A tryptophan stood out in the binding site on the HflD homolog (high frequency lysogenization protein) from Cellvibrio japonicus, sharing a helix with a leucine and a phenylalanine amid basic side chains. A 79-residue minibinder was set against this surface and its variants were ranked. Nothing was measured at the bench; all structures and effects on binding were computed.

Target sequence: MSKNWQDITLALAGIFQATHLVDQVARTGHLPPDAFKCSIESLLDLNPPDTLAVYGGDAANLRTGLEIMRELLRPSSSKYRETLRYGLGVLHLQKKLAGRRDMLGVIGSRIDQAAQQAETFGSTHDNVIANLGGLYSETISTFRYRIQVNGEYQYLQQTRIANQIRALLLAAIRSAMLWRQVGGNRWQLLFYRKQISWQVEDLLRRM

Starting binder sequence: MEEPNKFAVRKLLENLGIDPEDVKKMNAEEFIRAGKEGAKRFKEENDEKDDLGFLLEDFFEEFEKSPLREDWLEKVKEV

Predicted starting complex, target first:
């Protein structure tokens, strides 16, 4: 049983921030730059010294994810249903990925290359995002289960937006891997919602 | 007043078609079997694109592998 509720909460916020951005870009064609950058950079940092460092060392970078968690932890909220659905799918894909050492090796190598690319062009440059989108297609998309992303056809048909969605889903899976690494598990979502909610509120209050 | 944790556990059991009173009589292996069968039924009775079915399966695969599964079962029985 995990005892580090802050790390668990940060990783969950990373998952739901990225999946919310997926929902937002699929429906509106728009990504807020700071949240998008945080999510992509969390994917590029393969050897961080601690959980918060994954997200740039500042919990404020996860404000979007934390606000969504606040809503999702309410007993009767109907908001963010697609974000929740994508998040649950990400947890399933993380489980499948964890059993594939070959695929993990490919992803690690390609993330190193993308990180070097990001140093030259910026982490959210279209070339970096296309590289990450291609990586998702070549690895995660080979699983039988695939997350169905709903949104406006005018946006979903654009290659640039499809790559943003794929890169964000990969970032969400990275946060799900971190979540497991820091002791997160699905049964905590049932039995420790109050503890997670307290951490969400504490982190938001400190901002 | 009912805690949010108890509400979430009751929803889990409801989706699996498991009576909470029956759980009180189960050991961990019986609960795992009932949960896996319930998750399978949920997937078969609902749209196969419904992510909830995969979530239900994942809960019980994780339960089965956990050294904490007896503690979690006791918490389920408290609902």
């Amino acid at each position: 049983m995990s005892k580090n509720w802050q790390d668990i909460t940060l990783a969950l916020a990373g998952i739901f921030q990225a999946t919310h951005l997926v929902d937002q870009v699929a429906r509106t064609g728009h990504l807020p730059p700071d949240a998008f950058k945080c999510s992509i950079e969390s994917l590029l940092d393969l050897n961080p010294p601690d959980t918060l460092a994954v997200y740039g060392g500042d919990a404020a970078n996860l404000r979007t994810g934390l606000e969504i968690m606040r809503e999702l932890l309410r007993p009767s909220s109907s908001k963010y249903r697609e974000t929740l659905r994508y998040g649950l799918g990400v947890l399933h894909l993380q489980k499948k990925l964890a059993g594939r050492r070959d695929m993990l090796g490919v992803i690690g190598s390609r993330i190193d290359q993308a990180a070097q690319q990001a140093e030259t062009f910026g982490s959210t440059h279209d070339n970096v995002i296309a590289n990450l989108g291609g990586l998702y297609s070549e690895t995660i998309s080979t699983f039988r289960y695939r997350i169905q992303v709903n949104g406006e056809y005018q946006y979903l048909q654009q290659t640039r937006i499809a790559n943003q969605i794929r890169a964000l889903l990969l970032a969400a899976i990275r946060s799900a891997m971190l979540w497991r690494q820091v002791g997160g598990n699905r049964w905590q979502l049932l039995f420790y919602r109050k503890q997670i909610s307290w951490q969400v509120e504490d982190l938001l209050r400190r901002m | 007043m009912e805690e949010p944790n108890k509400f979430a556990v009751r929803k889990l059991l409801e989706n699996l078609g498991i009576d909470p009173e029956d759980v009180k009589k189960m050991n961990a292996e019986e609960f795992i079997r009932a949960g896996k069968e319930g998750a399978k039924r949920f997937k078969e009775e609902n749209d196969e694109k419904d992510d909830l079915g995969f979530l239900l399966e994942d809960f019980f695969e994780e339960f089965e592998k956990s050294p904490l599964r007896e503690d979690w079962l006791e918490k389920v029985k408290e609902v």

That tryptophan, the target's Trp187, lay against binder residues Leu12, Phe31, Phe59, Phe63 and Trp72, while binder helices 1 and 5 met the neighboring Phe191. Binder helix 4 presented Asp51, Asp58, Glu61 and Glu62 to the target's Arg85, Lys95, Arg180 and Arg186. Each design was built on the current lead, initially this starting binder.

Judged against the start, Asn5Ile + Val9Ile in helix 1 had a looser predicted hold. Both isoleucines touched the target's Phe191, but the hydrogen bond from binder Asn5 to its backbone was gone. An isoleucine side chain cannot supply that bond, which may have contributed.

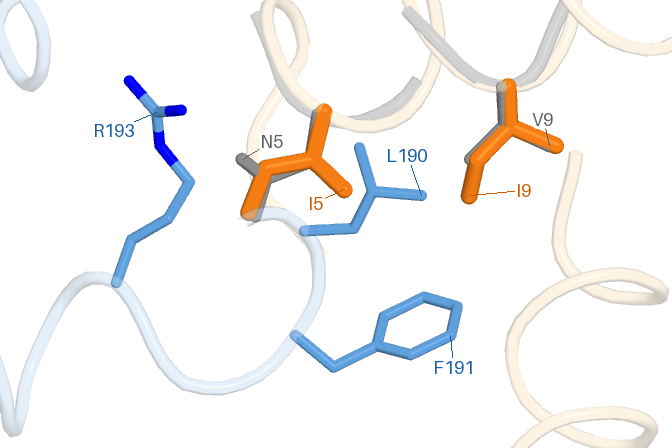
Asn5Ile + Val9Ile near target Leu190, Phe191 and Arg193 (blue), with old side chains gray, new ones orange and the old binder overlaid on the new pose. Each close-up shows one of several predicted models, with close polar atoms joined by dashes; a bond that most other predictions lack is treated as absent in the text.

With Glu61Trp + Glu62Ala + Lys75Phe + Val76Leu present, the modelled grip loosened. The two helix 4 glutamates had formed salt bridges to the target's Lys95, Arg180 and Arg186. Their replacements lay near its Arg85 in a different pose, and both helix 5 positions left its Phe191. Lost charge pairing was one plausible cause.

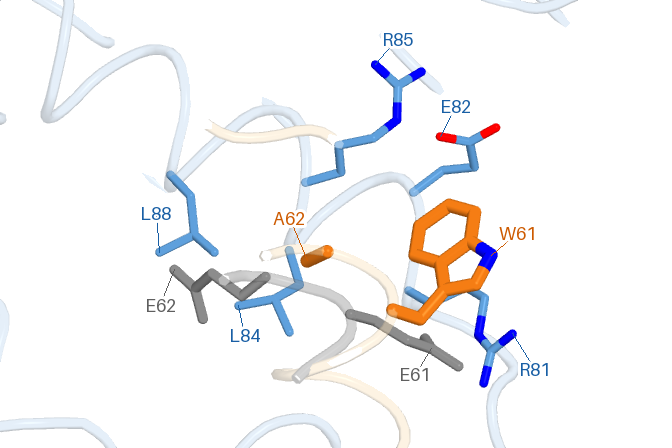
Glu61Trp + Glu62Ala near target Arg81, Glu82, Leu84 and Arg85, with the old binder overlaid on the new pose.

Glu62Trp alone would probably compromise binding, according to the prediction. The indole rested on the target's Arg186 but replaced neither the salt bridges to Arg180 and Arg186 nor the backbone hydrogen bond. The pose changed again, suggesting that this glutamate helped orient helix 4.

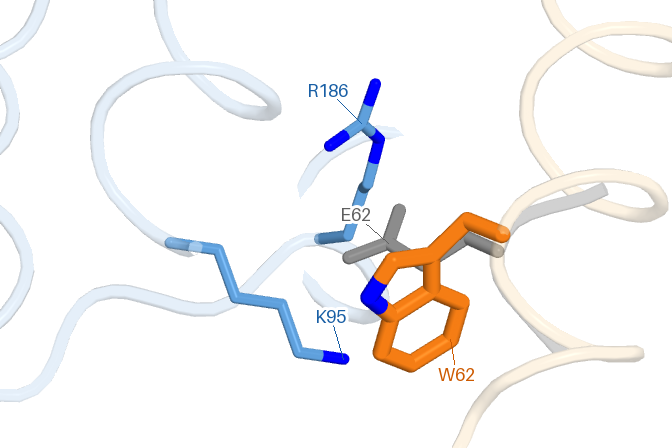
Glu62Trp near target Lys95 and Arg186, with the old binder overlaid on the new pose.

For Asn5Ser + Ala8Asn + Asp51Glu + Lys75Met, computed affinity worsened slightly. Binder Glu51 kept the aspartate's partners and reached the target's Leu88, while Met75 stayed on target Phe191. In helix 1, however, Ser5 lost the backbone hydrogen bond and, like Asn8, only grazed the target, perhaps accounting for the small decline.

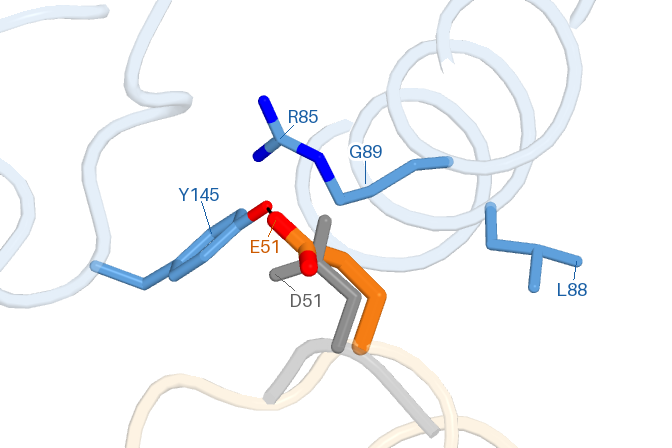
Asp51Glu among target Arg85, Leu88 and Tyr145.

Compared with the current lead, Asp51Trp + Phe63Val had a far looser predicted hold. Binder Trp51 lay against the target's Arg85 and Leu88, giving up the salt bridge to Arg85 and the hydrogen bond to Tyr145. Val63 still met target Trp187, though with a smaller side chain. Either helix 4 swap could have been costly.

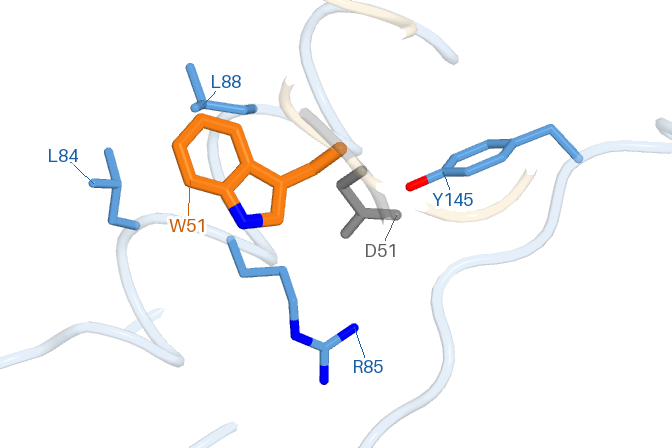
Asp51Trp among target Leu84, Arg85, Leu88 and Tyr145.

Once Asp51Glu + Phe59Leu was in place, the modelled grip tightened greatly, and this design became the current lead. Binder Glu51 retained the polar bonds to the target's Arg85 and Tyr145, and its longer side chain reached Leu88. Leu59 preserved the phenylalanine's contacts with target Arg186, Trp187 and Leu190. Extra reach and reduced bulk may have seated helix 4 better, but neither swap was tested alone.

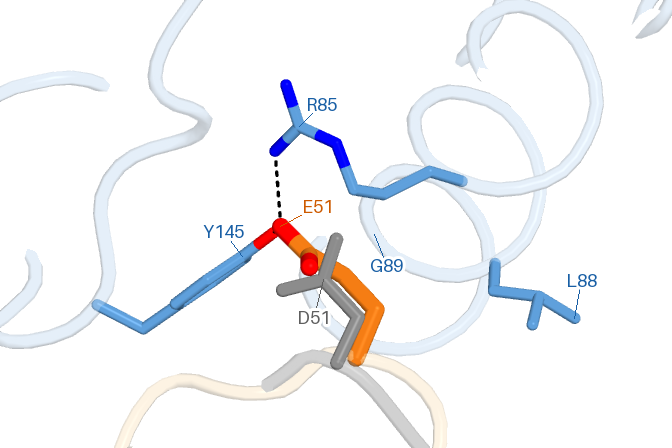
Asp51Glu beside target Arg85, Leu88, Gly89 and Tyr145.

Adding Phe7Tyr in helix 1 was expected to leave binding about the same, and it was not kept. The ring stayed on the target's Pro75, adding a hydrogen bond to its backbone and contact with target Ser76. That bond may merely have replaced one to water.

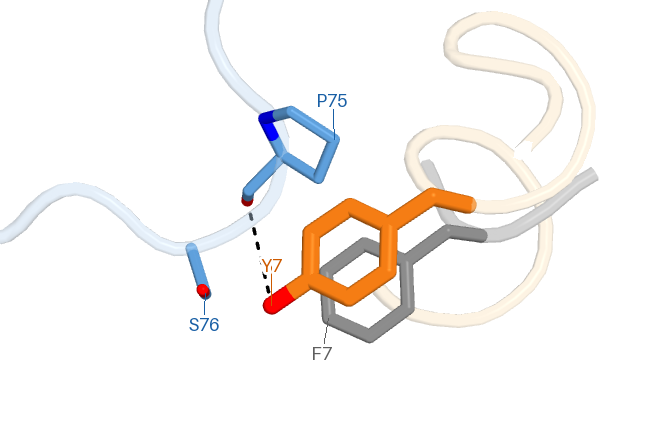
Phe7Tyr beside target Pro75 and Ser76.

With Phe54Leu, predicted affinity improved, and the swap was carried forward. Both side chains sat on helix 4 against the target's His92 and Tyr145, so the contacts did not readily explain the gain. The smaller aliphatic group possibly fitted more comfortably beside those rings.

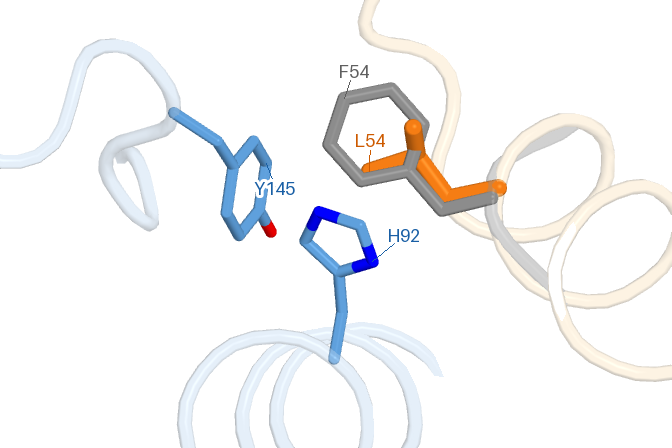
Phe54Leu beside target His92 and Tyr145.

Set against that lead, Pro4Met + Asn5Ser + Leu12Phe + Leu59Ser had a firmer computed hold and replaced it. In helix 1, Met4 met the target's Arg193 where proline had met Lys194. Ser5 kept the asparagine's hydrogen bonds to the target backbone at Phe191 and Arg193 and added one at Leu190. Phe12 spanned target Trp187 and Leu190, while Ser59 let go of Leu190 and Arg186 but kept its backbone bond to Trp187. The larger residue at 12 may have complemented the smaller one at 59, though no single swap could be credited.

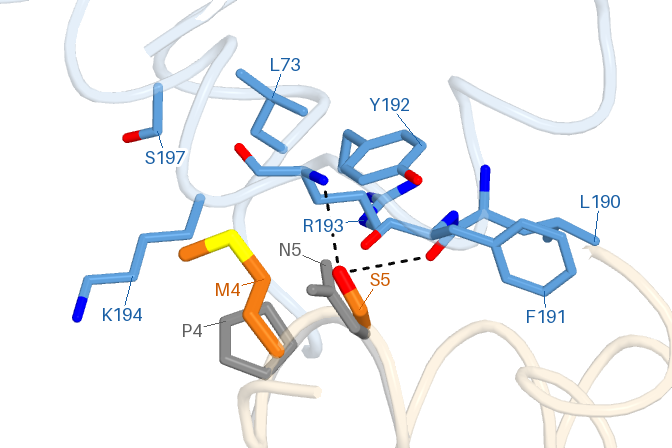
Pro4Met + Asn5Ser along the target stretch from Leu190 to Lys194.

With Leu54Asn + Phe63Ile + Trp72Met + Lys75Ala present, the predicted grip loosened sharply. On helix 4, Asn54 lost the target's Tyr145, although Ile63 remained on Trp187. On helix 5, Met72 no longer reached target Asn185 or Phe191, and Ala75 lost the lysine's contacts with Phe191 and Tyr192. Together the swaps probably stripped too much cover from the target's aromatic residues.

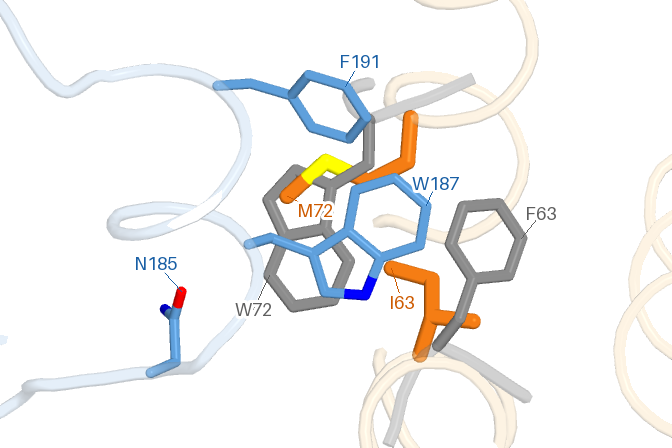
Phe63Ile + Trp72Met around target Asn185, Trp187 and Phe191.

Glu51Trp + Asp58Gln was predicted to compromise binding severely. Binder Trp51 left the target's Arg85 and Tyr145 for Leu84. Gln58 hydrogen-bonded to target Arg186 and the Leu88 backbone, but a neutral amide could not reproduce the salt bridges to Lys95 and Arg186. The pose shifted, plausibly because helix 4 had lost two charged anchors together.

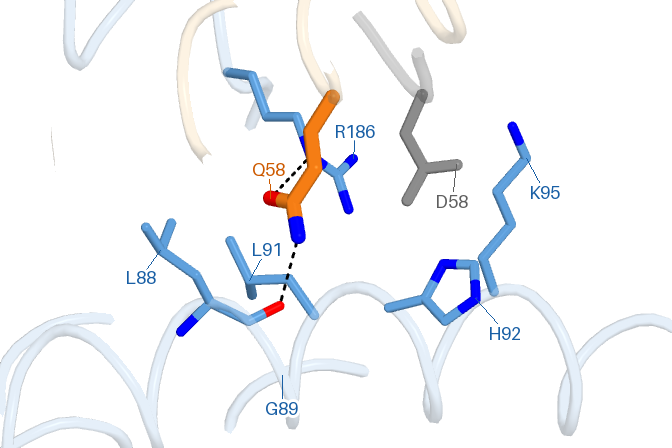
Asp58Gln among target Leu88, His92, Lys95 and Arg186.

For Met1Val + Phe7Ile + Asp58Ser + Ser59Met, computed affinity was roughly maintained, and the current lead stood. Binder position 1 moved from the target's Phe191 to Lys194, and Ile7 stayed on target Pro75. Ser58 lost the salt bridges but hydrogen-bonded to target Lys95, while Met59 added packing against Arg186 and Leu190. Gains and losses may have cancelled.

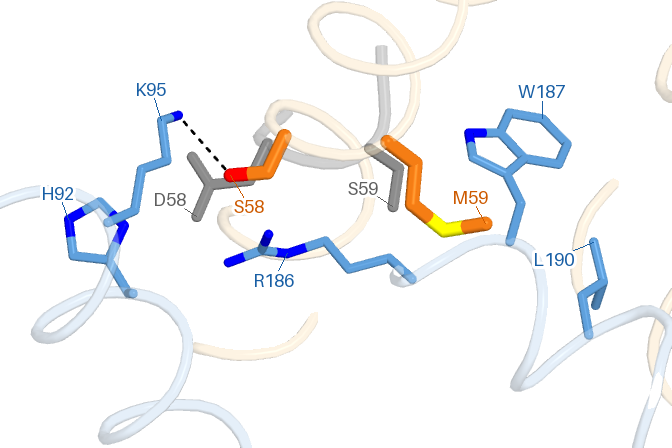
Asp58Ser + Ser59Met near target Lys95, Arg186, Trp187 and Leu190.

Relative to the current lead, Ala8Pro + Asn15Leu had a looser modelled hold. Binder Pro8 touched the target's Arg193 as alanine had, and position 15 made no lasting contact either way. Nearby, binder Ser5 lost its bonds to the target backbone at Leu190 and Phe191. Proline lacks an amide hydrogen and may have distorted helix 1.

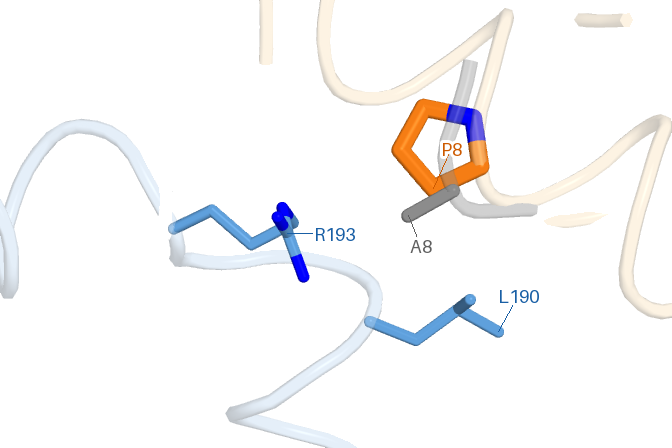
Ala8Pro beside target Leu190 and Arg193.

With Leu55Phe in helix 4, the predicted grip held about steady, and the swap was set aside. The ring kept the leucine's contacts with the target's Leu88 and Arg186 and also reached Leu91. There seemed to be room for bulk here, but little reward for it.

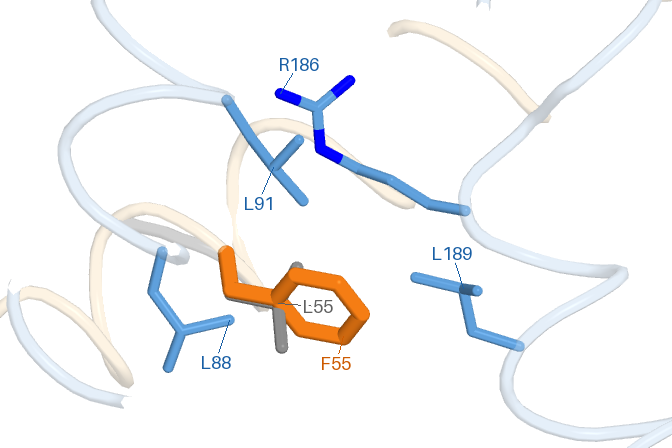
Leu55Phe among target Leu88, Leu91 and Arg186.

Glu2Tyr + Met4Val + Leu54Gln + Ser59Phe would probably impair binding, the calculation indicated. In the binder's opening loop, Tyr2 lost the glutamate's contact with target Lys194, and position 4 moved from the target's Arg193 to its Pro75. Gln54 kept target Tyr145 but lost His92. Phe59 added contacts with target Arg186 and Leu190, apparently without offsetting the other changes.

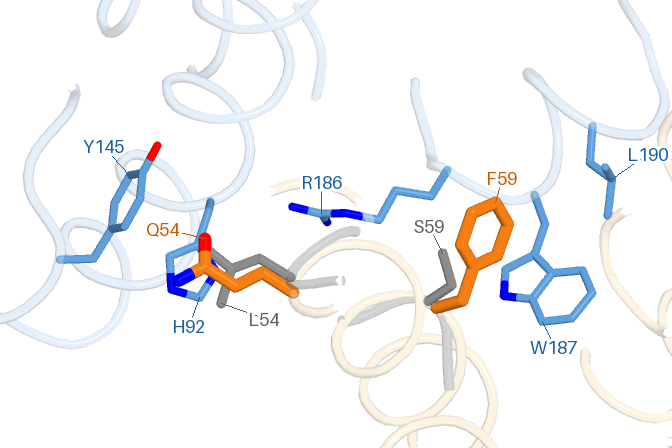
Leu54Gln + Ser59Phe near target His92, Tyr145, Arg186, Trp187 and Leu190.

For Met4Tyr + Phe7Tyr + Leu54His + Asp58Thr, predicted affinity worsened greatly. Both tyrosines lay on the target's Pro75, and His54 kept the leucine's partners. Thr58 offered only a hydrogen bond to target Arg186 in place of the aspartate's network, and binder Glu61 also lost its salt bridge to target Lys95. Weaker charge pairing along helix 4 likely played a part.

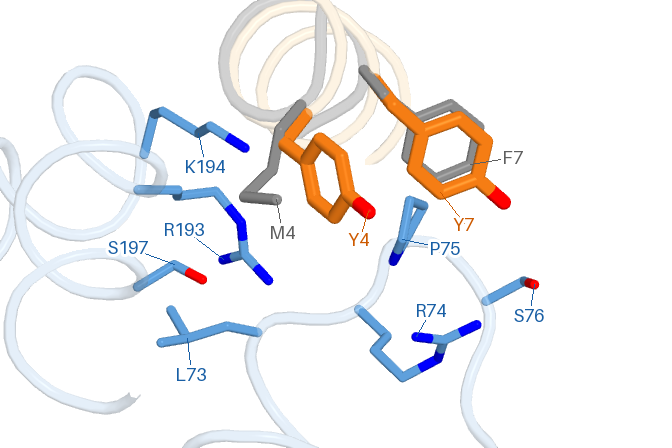
Met4Tyr + Phe7Tyr near target Arg74, Pro75 and Arg193.

Judged against the current lead, Leu55Gln had a computed hold neither clearly firmer nor looser, and was not adopted. The glutamine still lay against the target's Leu88 and Arg186 and gained a hydrogen bond to the latter, while binder Glu62 lost its bond to that arginine's backbone. This may have been an even trade.

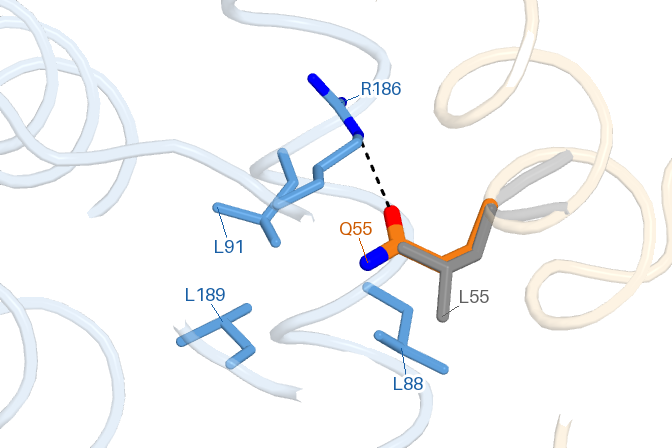
Leu55Gln among target Leu88, Leu91 and Arg186.

The best design overall thus carried Pro4Met + Asn5Ser + Leu12Phe + Asp51Glu + Phe54Leu + Phe59Ser. It had a confidently modelled interface and was predicted to bind far better than the start.

Final binder sequence: MEEMSKFAVRKFLENLGIDPEDVKKMNAEEFIRAGKEGAKRFKEENDEKDELGLLLEDSFEEFEKSPLREDWLEKVKEV

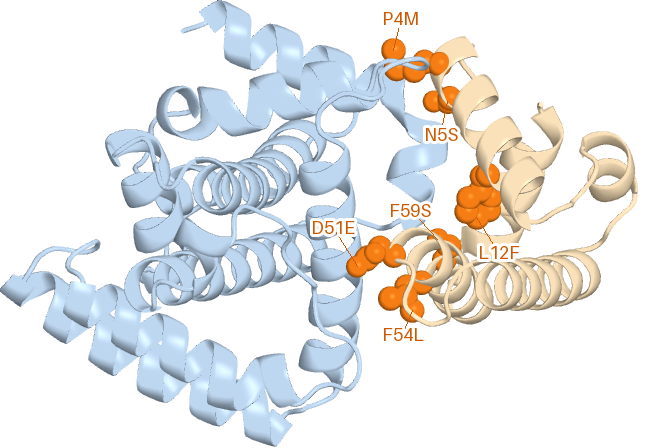
The whole final complex, with the target pale blue, the binder pale orange and side chains that differ from the start as orange spheres.

The predictions favored a binder with an acidic helix 4: Glu51 facing the target's Arg85 and Tyr145, Asp58 and Glu61 facing its Lys95, and Glu62 facing its Arg180 and Arg186. They also favored broad hydrophobic cover, with binder Phe12, Phe31, Phe60, Phe63 and Trp72 around target Trp187, and binder Val9, Trp72, Lys75 and Val76 against target Phe191. Leucine was preferred to phenylalanine at binder position 54, the only gain traced to a single swap. A small hydrogen-bonding residue suited position 5, although serine engaged the target backbone in one setting and not in another. Positions 7 and 55 were tolerant, and position 59 kept its backbone bond to target Trp187 with side chains from serine to phenylalanine.

The clearest thing to avoid, on these predictions, was replacing the acid at 62 or 51 with a bulky aromatic. Removing Asp58 was risky, though tolerated in the design pairing Ser58 with Met59. Polar residues at 54, proline at 8 and smaller side chains at 63 and 72 appeared only in lower-ranked designs, but always alongside other swaps, so they remained grounds for caution rather than firm rules.